# Substitutions in an antibody Fv against a bacterial ABM domain-containing protein

Target, a bacterial ABM domain-containing protein: MHRIAKIKVDAKQLDVYKSLLNEQMNTAIKVEPGVLSYTAVADKKDATSIIIFEVYASVEAYQSHILTPHFKKYKDAVKDMVLSLELIDTDVVCQAKKENF

Starting Fv: VH: EVQLVQSGAEVKKPGASVKVSCKASGYTFTNHNMHWVRQAPGQGLEWIGYINPEKGRTTYRRKFQGRVTMTADTSTSTVYMELSSLRSEDTAVYYCARGNPATGSFGYWGQGTLVTVSS VL: DVQVTQSPSSLSASVGDRVTITCRSSQSYDELLGKRGPSWYLHKPGKAPQLLIYEVLYQDSGVPDRFSGSGSGTDFTLTISSLQPEDFATYYCQQFSNGRATFGQGTKVEIK

Folding the sequences together gives this model.
């Protein structure tokens, strides 16, 4: 399961948001076998516009992820910092990386 | 701390207008739409509409279109809802509520303003 | 226009009971993500409504763990796992679509 999240963040809370996002993502990768990859990037022309590329092993892995204590903690903490959220389900066209990347 | 403080109770006659205020504090006023919700005696919650305080854009429930006007004053962080041509069925407690733009939920509410319409 | 139907209209229960309230929307939300469905509110006479659950699943800050939400598509459920005396109230589900909010008719929970 491959998904994109597009997030717009309140500029006054951006640094706190990024810290909470980082903590959630690293915890999920560490403790959830079904969370395979996260890449979060910010638009260089607008640091409050964040795009996350998410890879889960299955729909079931995603459904389990959104019920975890660390995800719920993140959700609660950032609820008033997120000004827009768009979730895009995707089909893979290509996924390539170098072996030692 | 986010706070929404509304103006006091009003008693009006049928055919009059009422203007209720909601002063916001504790957040960036222009980041959130302000919604209005009412509850008539013995009835459920009824959504009236919202205002985007940055641009002054409004959306009203069709039932209220033509009778409701919402305005915002960014210098005082205050929104106003005016309801005209009052009828007895407009007797209700009126709430302002801050909309969360990502979730669509109302996490913060004013204390409510009782508007009574009586002969 | 989204229509939201809530059931039951009222129920009586004892402290410690599991209580389930359902909400049906005329419009289907994104079932895969489950995050785009209703919010749930507690409302007591003389007080402002209190947000309990948002995006189907998530407790608002300070909401006890006994409150949980579930559902997808058009059908959603609020569950109170062990009813407490302070849970005596009216509960509302609320949908949000295209900038517009719609509340269910409400469910009054009375303690026996």
């Amino acid at each position: 399961m491959h998904r994109i999240a597009k997030i717009k963040v309140d500029a006054k809370q951006l640094d706190v948001y990024k810290s909470l996002l980082n903590e959630q993502m690293n915890t999920a990768i560490k403790v959830e076998p079904g969370v395979l990859s996260y890449t979060a990037v910010a638009d260089k022309k607008d640091a409050t516009s964040i795009i996350i590329f998410e890879v889960y092993a299955s729909v079931e892995a995603y459904q389990s992820h959104i019920l975890t204590p660390h995800f719920k903690k993140y959700k609660d903490a950032v609820k008033d910092m997120v000004l827009s959220l768009e979730l895009i389900d995707t089909d893979v066209v290509c996924q390539a990386k170098k072996e030692n990347f | 701390e986010v706070q929404l403080v509304q103006s006091g109770a009003e008693v009006k006659k049928p055919g009059a207008s009422v203007k209720v205020s909601c002063k916001a504090s504790g957040y960036t006023f222009t980041n959130h739409n302000m919604h209005w919700v009412r509850q008539a005696p013995g009835q459920g919650l009824e959504w009236i509409g919202y205002i985007n305080p940055e641009k002054g854009r409004t959306t009203y429930r069709r039932k209220f279109q033509g009778r409701v006007t919402m305005t915002a004053d960014t210098s005082t962080s205050t929104v106003y809802m005016e309801l005209s041509s009052l009828r007895s069925e407009d007797t209700a407690v009126y709430y302002c509520a801050r909309g969360n733009p990502a979730t669509g939920s109302f996490g913060y509410w004013g204390q409510g303003t009782l508007v009574t319409v009586s002969s | 226009d989204v229509q939201v139907t809530q059931s039951p209209s009222s129920l009586s229960a004892s402290v410690g009971d599991r209580v389930t309230i359902t909400c049906r929307s005329s419009q289907s939300y994104d079932e895969l993500l489950g995050k785009r469905g209703p919010s749930w509110y507690l409302h007591k006479p003389g007080k402002a409504p209190q947000l309990l659950i948002y995006e189907v699943l998530y407790q608002d800050s300070g909401v006890p763990d006994r409150f949980s939400g579930s559902g997808s598509g058009t059908d959603f459920t609020l569950t109170i796992s062990s009813l407490q005396p302070e849970d005596f109230a009216t509960y509302y589900c609320q949908q949000f679509s295209n900038g517009r909010a719609t509340f269910g008719q409400g469910t009054k929970v009375e303690i026996k």

The site has a helical side and a strand side. The target's helices present Ile66 and Phe71 along with a charged stretch of Lys72, Lys75, Asp76, Lys79 and Asp80. Target Val82 then leads into a strand bearing Leu83, Ser84, Leu85 and Leu87. In the starting Fv, light-chain CDR-L2 lies on the helices, heavy-chain CDR-H3 meets the target from Lys79 to Leu83, and light-chain CDR-L1 reaches target Arg3, Tyr62 and Asp89.

Residues are numbered sequentially along each chain. All structures and effects on binding are computed, and none has been tested experimentally. Each trial is compared with the current lead, initially the starting Fv.

## Trial 1: heavy-chain Asn100→Gln / light-chain Ser61→His

Heavy-chain Asn100 hydrogen-bonds to the backbone of target Lys79, and light-chain Ser61 to target Asp76. Changing them to glutamine and histidine is expected to hurt binding.

Gln100 bonds to the backbone of target Lys79 and Val82, but His61 only grazes Asp76. Heavy-chain Ala102 and Tyr108 also lose their contacts with target Val82 and Asp80, so the added bond may come at its neighbors' expense.

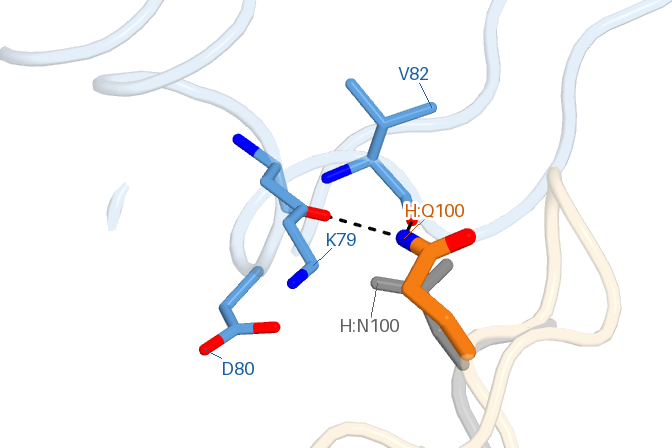
Heavy-chain Asn100→Gln, with the old side chain in gray, the new one in orange, and target Lys79, Asp80 and Val82 in blue. Throughout, dashed lines are the polar contacts of just the one model drawn; some don't hold up in repeat predictions, and the text doesn't count them.

## Trial 2: heavy-chain Arg98→Tyr / light-chain Leu33→Trp

Heavy-chain Arg98 forms a salt bridge with target Asp80, while light-chain Leu33 rests against target Arg3, Tyr62 and Leu87. With tyrosine and tryptophan in their places, the Fv is predicted to bind far more weakly.

The variant cannot be placed reliably on the target. A lost charge pair and crowding by tryptophan are both plausible causes, and this trial cannot separate them.

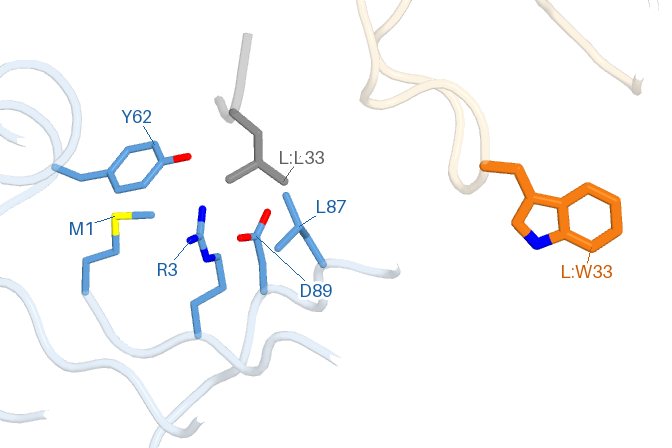
Light-chain Leu33→Trp, overlaid on the earlier design's pose, with target Met1, Arg3, Tyr62, Leu87 and Asp89.

## Trial 3: light-chain Tyr58→Lys

Light-chain Tyr58 hydrogen-bonds to the backbone of target Ile66 and lies against target Phe71, Lys72 and Lys75. Lysine here is expected to hurt badly.

No dependable binding arrangement emerges. The substitution removes a broad aromatic surface and probably brings a positive charge up against the target's lysines.

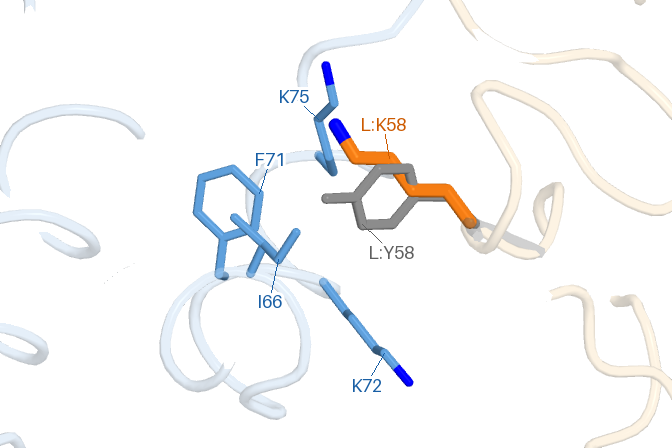
Light-chain Tyr58→Lys, overlaid on the earlier design's pose, with target Ile66, Phe71, Lys72 and Lys75.

## Trial 4: heavy-chain Tyr108→Phe / light-chain Tyr58→Arg

Phenylalanine removes the hydroxyl that links heavy-chain Tyr108 to target Asp80, and arginine replaces the light-chain Tyr58 ring beside target Phe71. The pair is predicted to bind more weakly.

Phe108 scarcely reaches Asp80. Arg58 still lies against target Phe71 and Lys75, but loses the bond to Ile66 and puts its charge near that of Lys75. New contacts, from heavy-chain Asn100 to target Asp80 and light-chain Leu57 to target Leu67, apparently do not compensate. Either substitution could contribute.

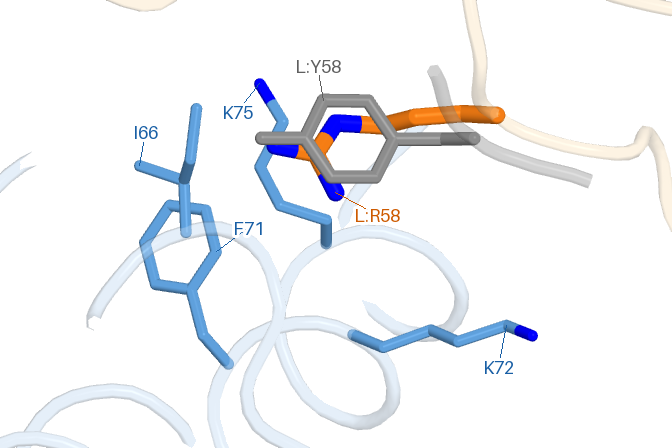
Light-chain Tyr58→Arg beside target Ile66, Phe71, Lys72 and Lys75.

## Trial 5: light-chain Tyr58→Gly

Glycine deletes the light-chain Tyr58 side chain that spans target Ile66, Phe71, Lys72 and Lys75. Much weaker binding is predicted.

The modeled placement is too uncertain to assign contacts. Since glycine adds no charge, the result suggests that the tyrosine's own packing and hydrogen bond matter, though a more flexible loop may add to the cost.

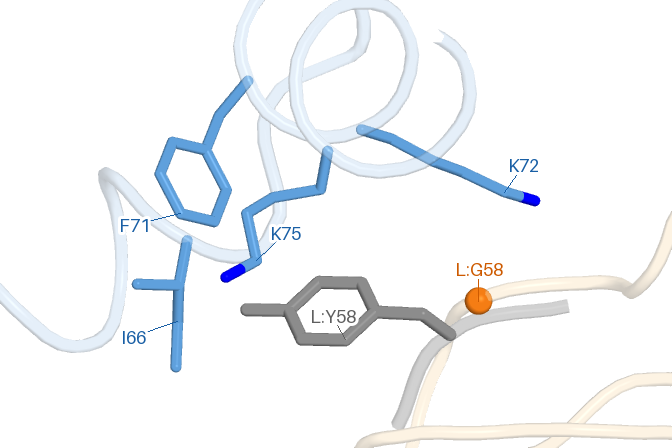
Light-chain Tyr58→Gly with target Ile66, Phe71, Lys72 and Lys75.

## Trial 6: light-chain Ser61→His

Light-chain Ser61, the hydrogen-bond partner of target Asp76, now changes to histidine alone. Predicted binding stays about the same, and the substitution is not kept.

His61 only brushes Asp76, so the serine's bond appears dispensable. This points to heavy-chain Gln100, alone or in combination, as the likelier problem in trial 1.

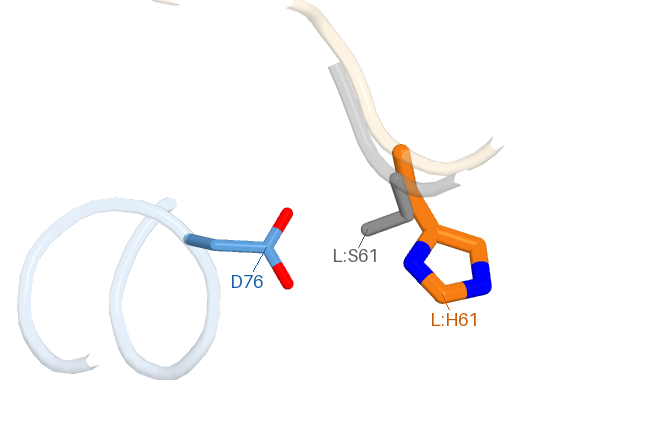
Light-chain Ser61→His near target Asp76.

## Trial 7: light-chain Asp60→Tyr

Light-chain Asp60 makes a salt bridge with target Lys79. The tyrosine variant is predicted to bind far more weakly.

Its position on the target is unresolved. The likely cost is the carboxylate, whose attraction to lysine a neutral ring would replace poorly.

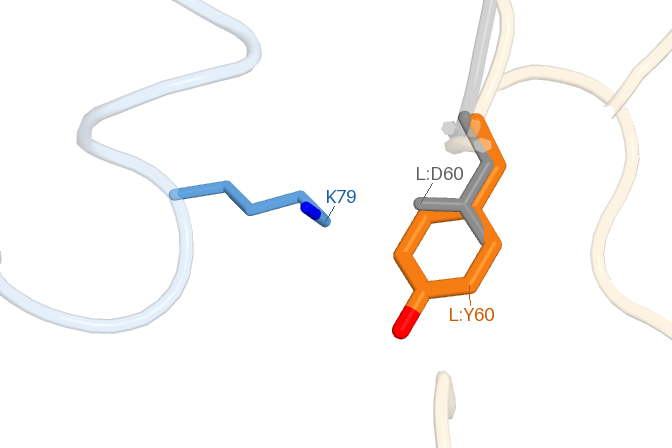
Light-chain Asp60→Tyr with target Lys79.

## Trial 8: light-chain Arg36→Tyr

Light-chain Arg36 skims target Leu85, Glu86 and Leu87. Tyrosine is expected neither to help nor to hurt, and the current lead stands.

Tyr36 makes no lasting contact with the target, which suggests that neither side chain contributes much from this edge of the interface.

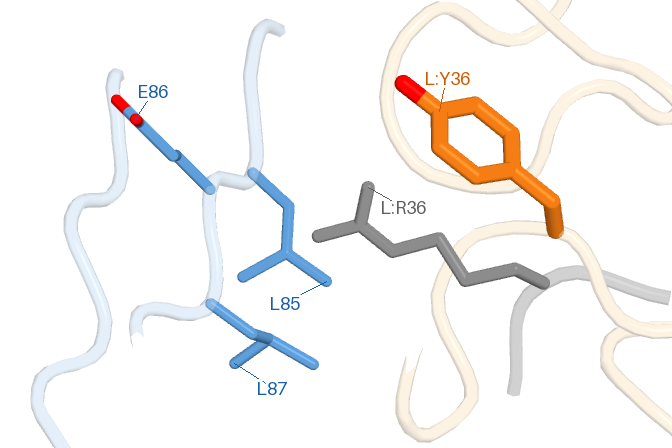
Light-chain Arg36→Tyr with target Leu85, Glu86 and Leu87.

## Trial 9: heavy-chain Asn100→Asp

Heavy-chain Asn100, bonded to the backbone of target Lys79, becomes the similarly shaped aspartate. This is expected to hurt severely.

The model yields no trustworthy pose. Aspartate's charged side chain cannot donate a hydrogen bond as the amide does, and it would sit near target Asp80, so lost bonding and repulsion probably combine.

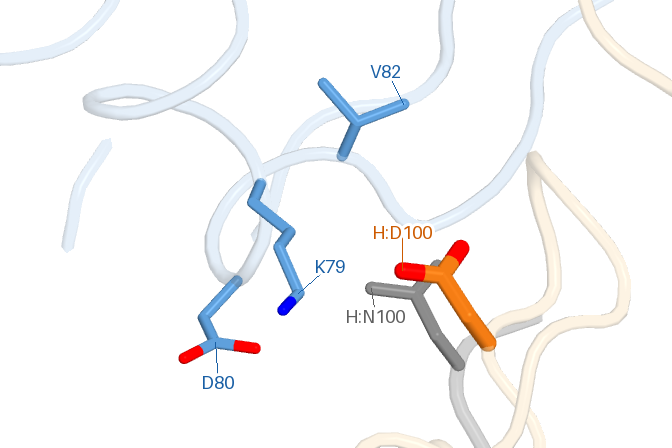
Heavy-chain Asn100→Asp with target Lys79, Asp80 and Val82.

## Trial 10: light-chain Asp60→Trp

Tryptophan replaces light-chain Asp60, the charge partner of target Lys79. The variant is predicted to bind more weakly.

Trp60 leans on Lys79 without a salt bridge. Some packing appears at target Leu67 and Asp80, but light-chain Tyr54 leaves Lys79 and heavy-chain Ala102 leaves target Val82. Both aromatic substitutions suggest a need for the negative charge, although the contacts do not explain why tryptophan costs less than tyrosine.

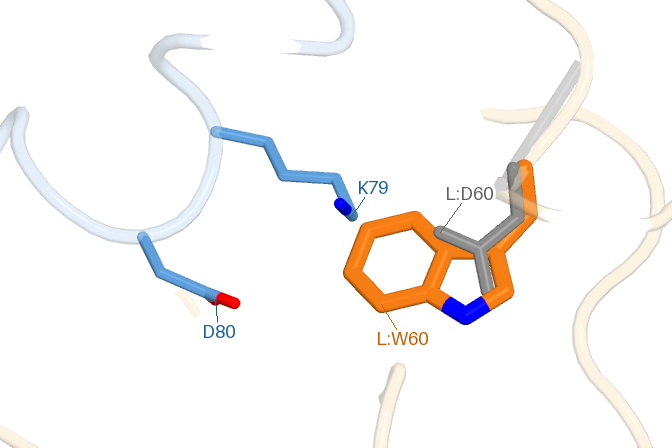
Light-chain Asp60→Trp beside target Lys79 and Asp80.

## Trial 11: heavy-chain Asn100→Ser

Serine shortens the heavy-chain Asn100 side chain that reaches the backbone of target Lys79. The change is expected to hurt.

Ser100 hardly meets Lys79, and heavy-chain Tyr108 loses its bond to target Asp80. Serine can donate a hydrogen bond, but it seems too short to make this one.

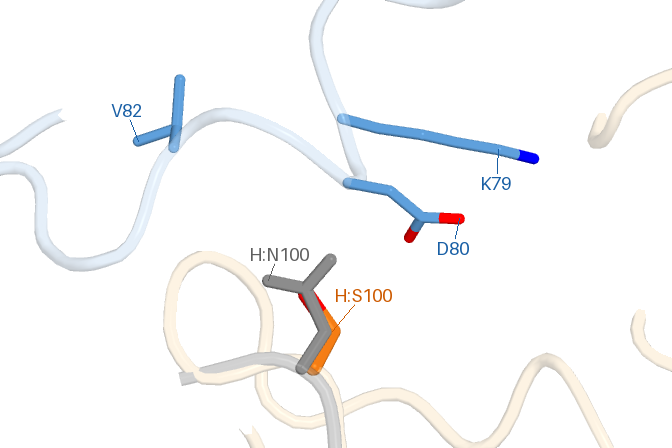
Heavy-chain Asn100→Ser near target Lys79, Asp80 and Val82.

## Trial 12: heavy-chain Ala102→Val

Heavy-chain Ala102 sets its methyl group against target Val82. With valine here, the Fv is predicted to bind more tightly and becomes the current lead.

Val102 keeps that contact and extends to target Ser84 and Leu85. The branched side chain probably covers strand surface that alanine leaves open, enough to outweigh a lost hydrogen bond between heavy-chain Asn31 and target Asp10. Light-chain Asp30 also no longer sits close to the like charge of target Asp89.

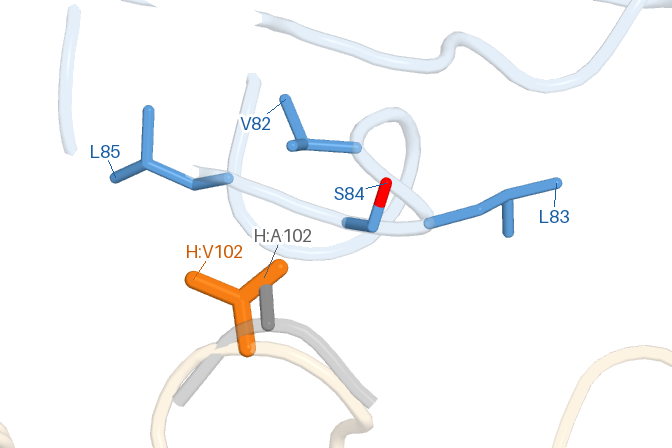
Heavy-chain Ala102→Val with target Val82, Leu83, Ser84 and Leu85.

## Trial 13: heavy-chain Asn100→Lys / light-chain Leu57→Tyr

In the current lead, heavy-chain Asn100 bonds to the backbone of target Lys79 and light-chain Leu57 touches target Leu67. Substituting lysine and tyrosine is expected to hurt greatly.

Tyr57 retains the Leu67 contact, whereas Lys100 loses the backbone bond and brings a positive charge near Lys79. Heavy-chain Val102 also comes off target Val82. Repulsion is a plausible cause, but neither substitution is tested alone.

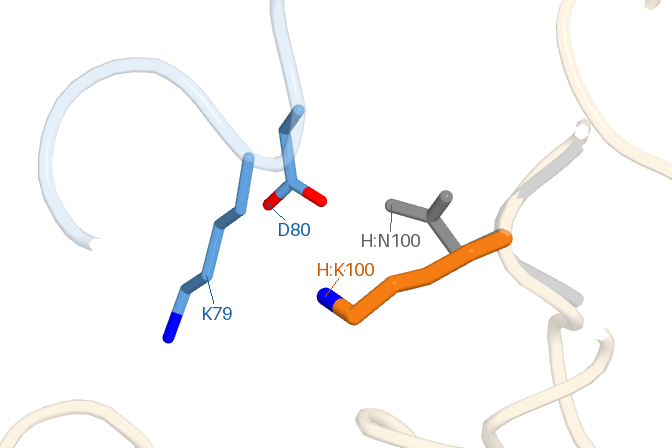
Heavy-chain Asn100→Lys beside target Lys79 and Asp80.

## Trial 14: heavy-chain Arg57→Glu / light-chain Val56→Ala

Neither heavy-chain Arg57 nor light-chain Val56 has a consistent contact with the target. Changing them to glutamate and alanine is expected to help, and both join heavy-chain Val102 in the current lead.

The new residues have no steady partners on the target either, so contacts do not explain the gain. A shift in overall charge or loop shape is possible, and the share of each substitution is unknown.

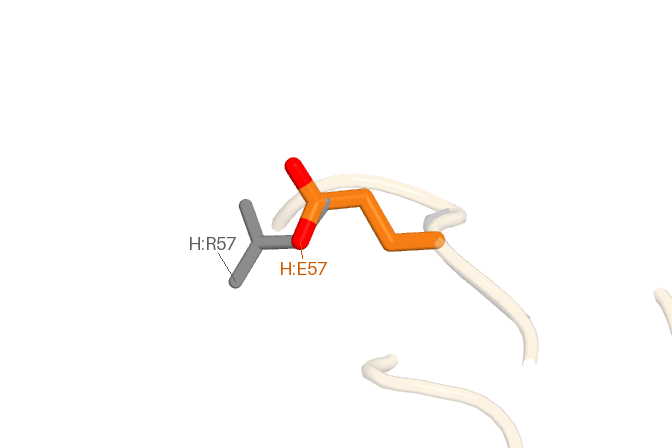
Heavy-chain Arg57→Glu, with no target residue close enough to draw.

## Trial 15: heavy-chain Tyr108→His

Heavy-chain Tyr108 only just reaches target Asp80 in the current lead. The histidine variant is predicted to bind about as tightly, so tyrosine stays.

His108 makes a similarly marginal contact. The tyrosine's hydrogen bond comes and goes between models, consistent with a minor role.

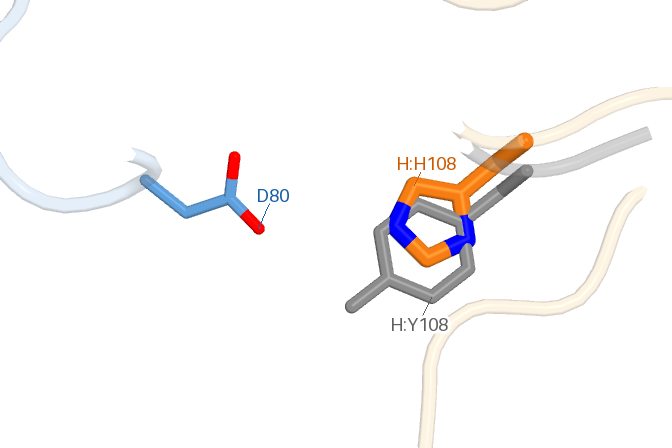
Heavy-chain Tyr108→His near target Asp80.

## Trial 16: light-chain Glu31→Pro

Light-chain Glu31 makes glancing contact with target Arg3 and Gln63. Proline is predicted to tighten binding and is carried into the current lead.

Pro31 itself merely brushes target Ile66, but its light-chain neighbors gain contacts. Leu32 settles against target Gln63, and Leu33 makes a backbone hydrogen bond with target Arg3, although Lys35 also approaches that arginine's like charge. Proline restricts the backbone and may hold CDR-L1 in a shape that fits this surface.

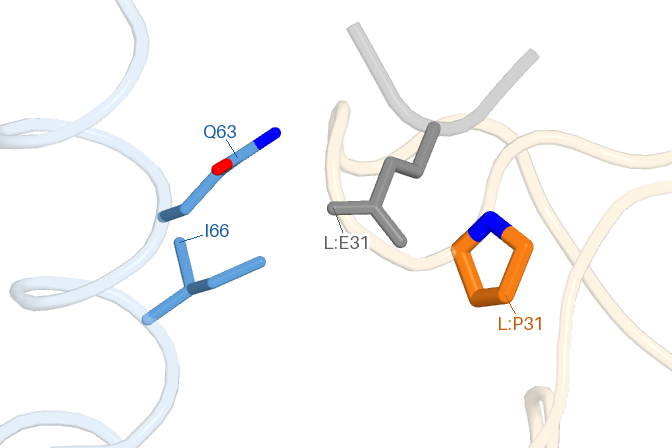
Light-chain Glu31→Pro with target Gln63 and Ile66.

## Trial 17: heavy-chain His32→Tyr / light-chain Tyr58→Gly

Heavy-chain His32 lightly touches target Asp80, while light-chain Tyr58 still engages target Ile66, Phe71, Lys72 and Lys75. With tyrosine and glycine respectively, the Fv is predicted to bind more weakly.

Tyr32 bonds to the Asp80 backbone and rests on target Leu83. Heavy-chain Asn100 and light-chain Tyr54 gain bonds to target Asp80 and Asp76, but Gly58 keeps no steady contact. The gains may explain why the loss is milder than in trial 5, though the lead has changed since then and Tyr32 is not tested alone.

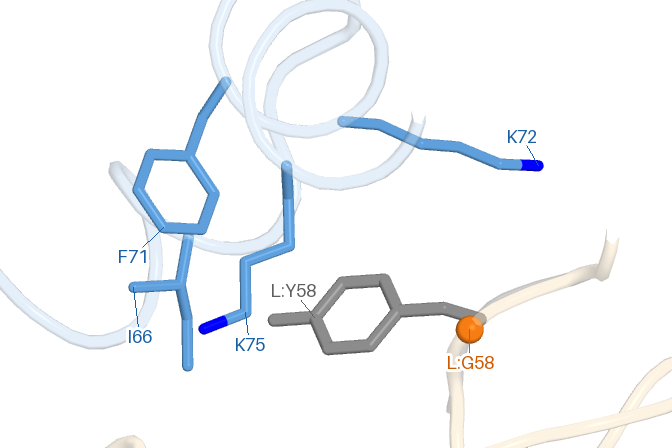
Light-chain Tyr58→Gly near target Ile66, Phe71, Lys72 and Lys75.

## Trial 18: heavy-chain Val102→Gly

Heavy-chain Val102 covers target Val82, Ser84 and Leu85. Reducing it to glycine is expected to hurt, and valine is retained.

Gly102 keeps only a faint contact with Val82. Valine outperforms both alanine and glycine, which supports the inference that packing along this strand is worthwhile.

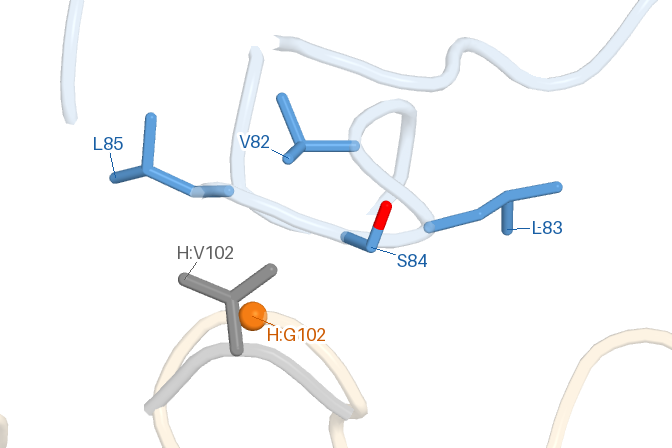
Heavy-chain Val102→Gly with target Val82, Leu83, Ser84 and Leu85.

## Heavy-chain Arg57→Glu / Ala102→Val with light-chain Glu31→Pro / Val56→Ala

The best design overall is the lead from trial 16: VH: EVQLVQSGAEVKKPGASVKVSCKASGYTFTNHNMHWVRQAPGQGLEWIGYINPEKGETTYRRKFQGRVTMTADTSTSTVYMELSSLRSEDTAVYYCARGNPVTGSFGYWGQGTLVTVSS VL: DVQVTQSPSSLSASVGDRVTITCRSSQSYDPLLGKRGPSWYLHKPGKAPQLLIYEALYQDSGVPDRFSGSGSGTDFTLTISSLQPEDFATYYCQQFSNGRATFGQGTKVEIK

It is predicted to bind far more tightly than the starting Fv, and its interface is modeled with confidence. In that model, heavy-chain Asn31 again bonds to target Asp10, and light-chain Lys35 forms a salt bridge with target Asp89.

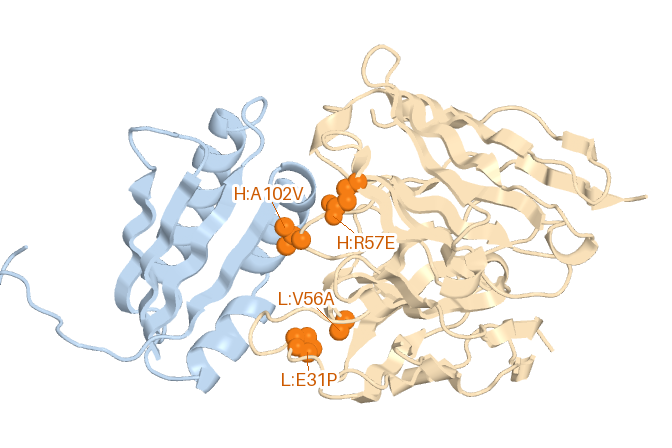
The whole final complex, with the target in pale blue, the Fv in pale orange, and side chains that differ from the start as orange spheres.

## What this target wants from a binder

On the helical side, the predictions favor tyrosine at light-chain position 58, packed against target Phe71, Lys72 and Lys75 and bonded to the Ile66 backbone. They also favor aspartate at light-chain position 60, opposite target Lys79. Salt bridges from light-chain Glu55 to target Lys75 and from heavy-chain Arg98 to target Asp80 persist, though neither is tested in isolation.

Toward the strand, they favor asparagine at heavy-chain position 100, a neutral hydrogen-bond donor with the reach for the target's Lys79 backbone, and a compact hydrophobic valine at heavy-chain position 102, beside the contacts of heavy-chain Asn31 and Pro101 with target Leu83. Light-chain Pro31 and the pair of heavy-chain Glu57 and light-chain Ala56 appear to help indirectly. Heavy-chain position 108 and light-chain positions 36 and 61 tolerate the single substitutions tried.

The predictions argue against glycine or a positive charge at light-chain position 58, aromatic rings at light-chain position 60, a charge or a change of length at heavy-chain position 100, and anything smaller than valine at heavy-chain position 102. Where one of these positions is compromised, new contacts elsewhere are not predicted to make up the loss.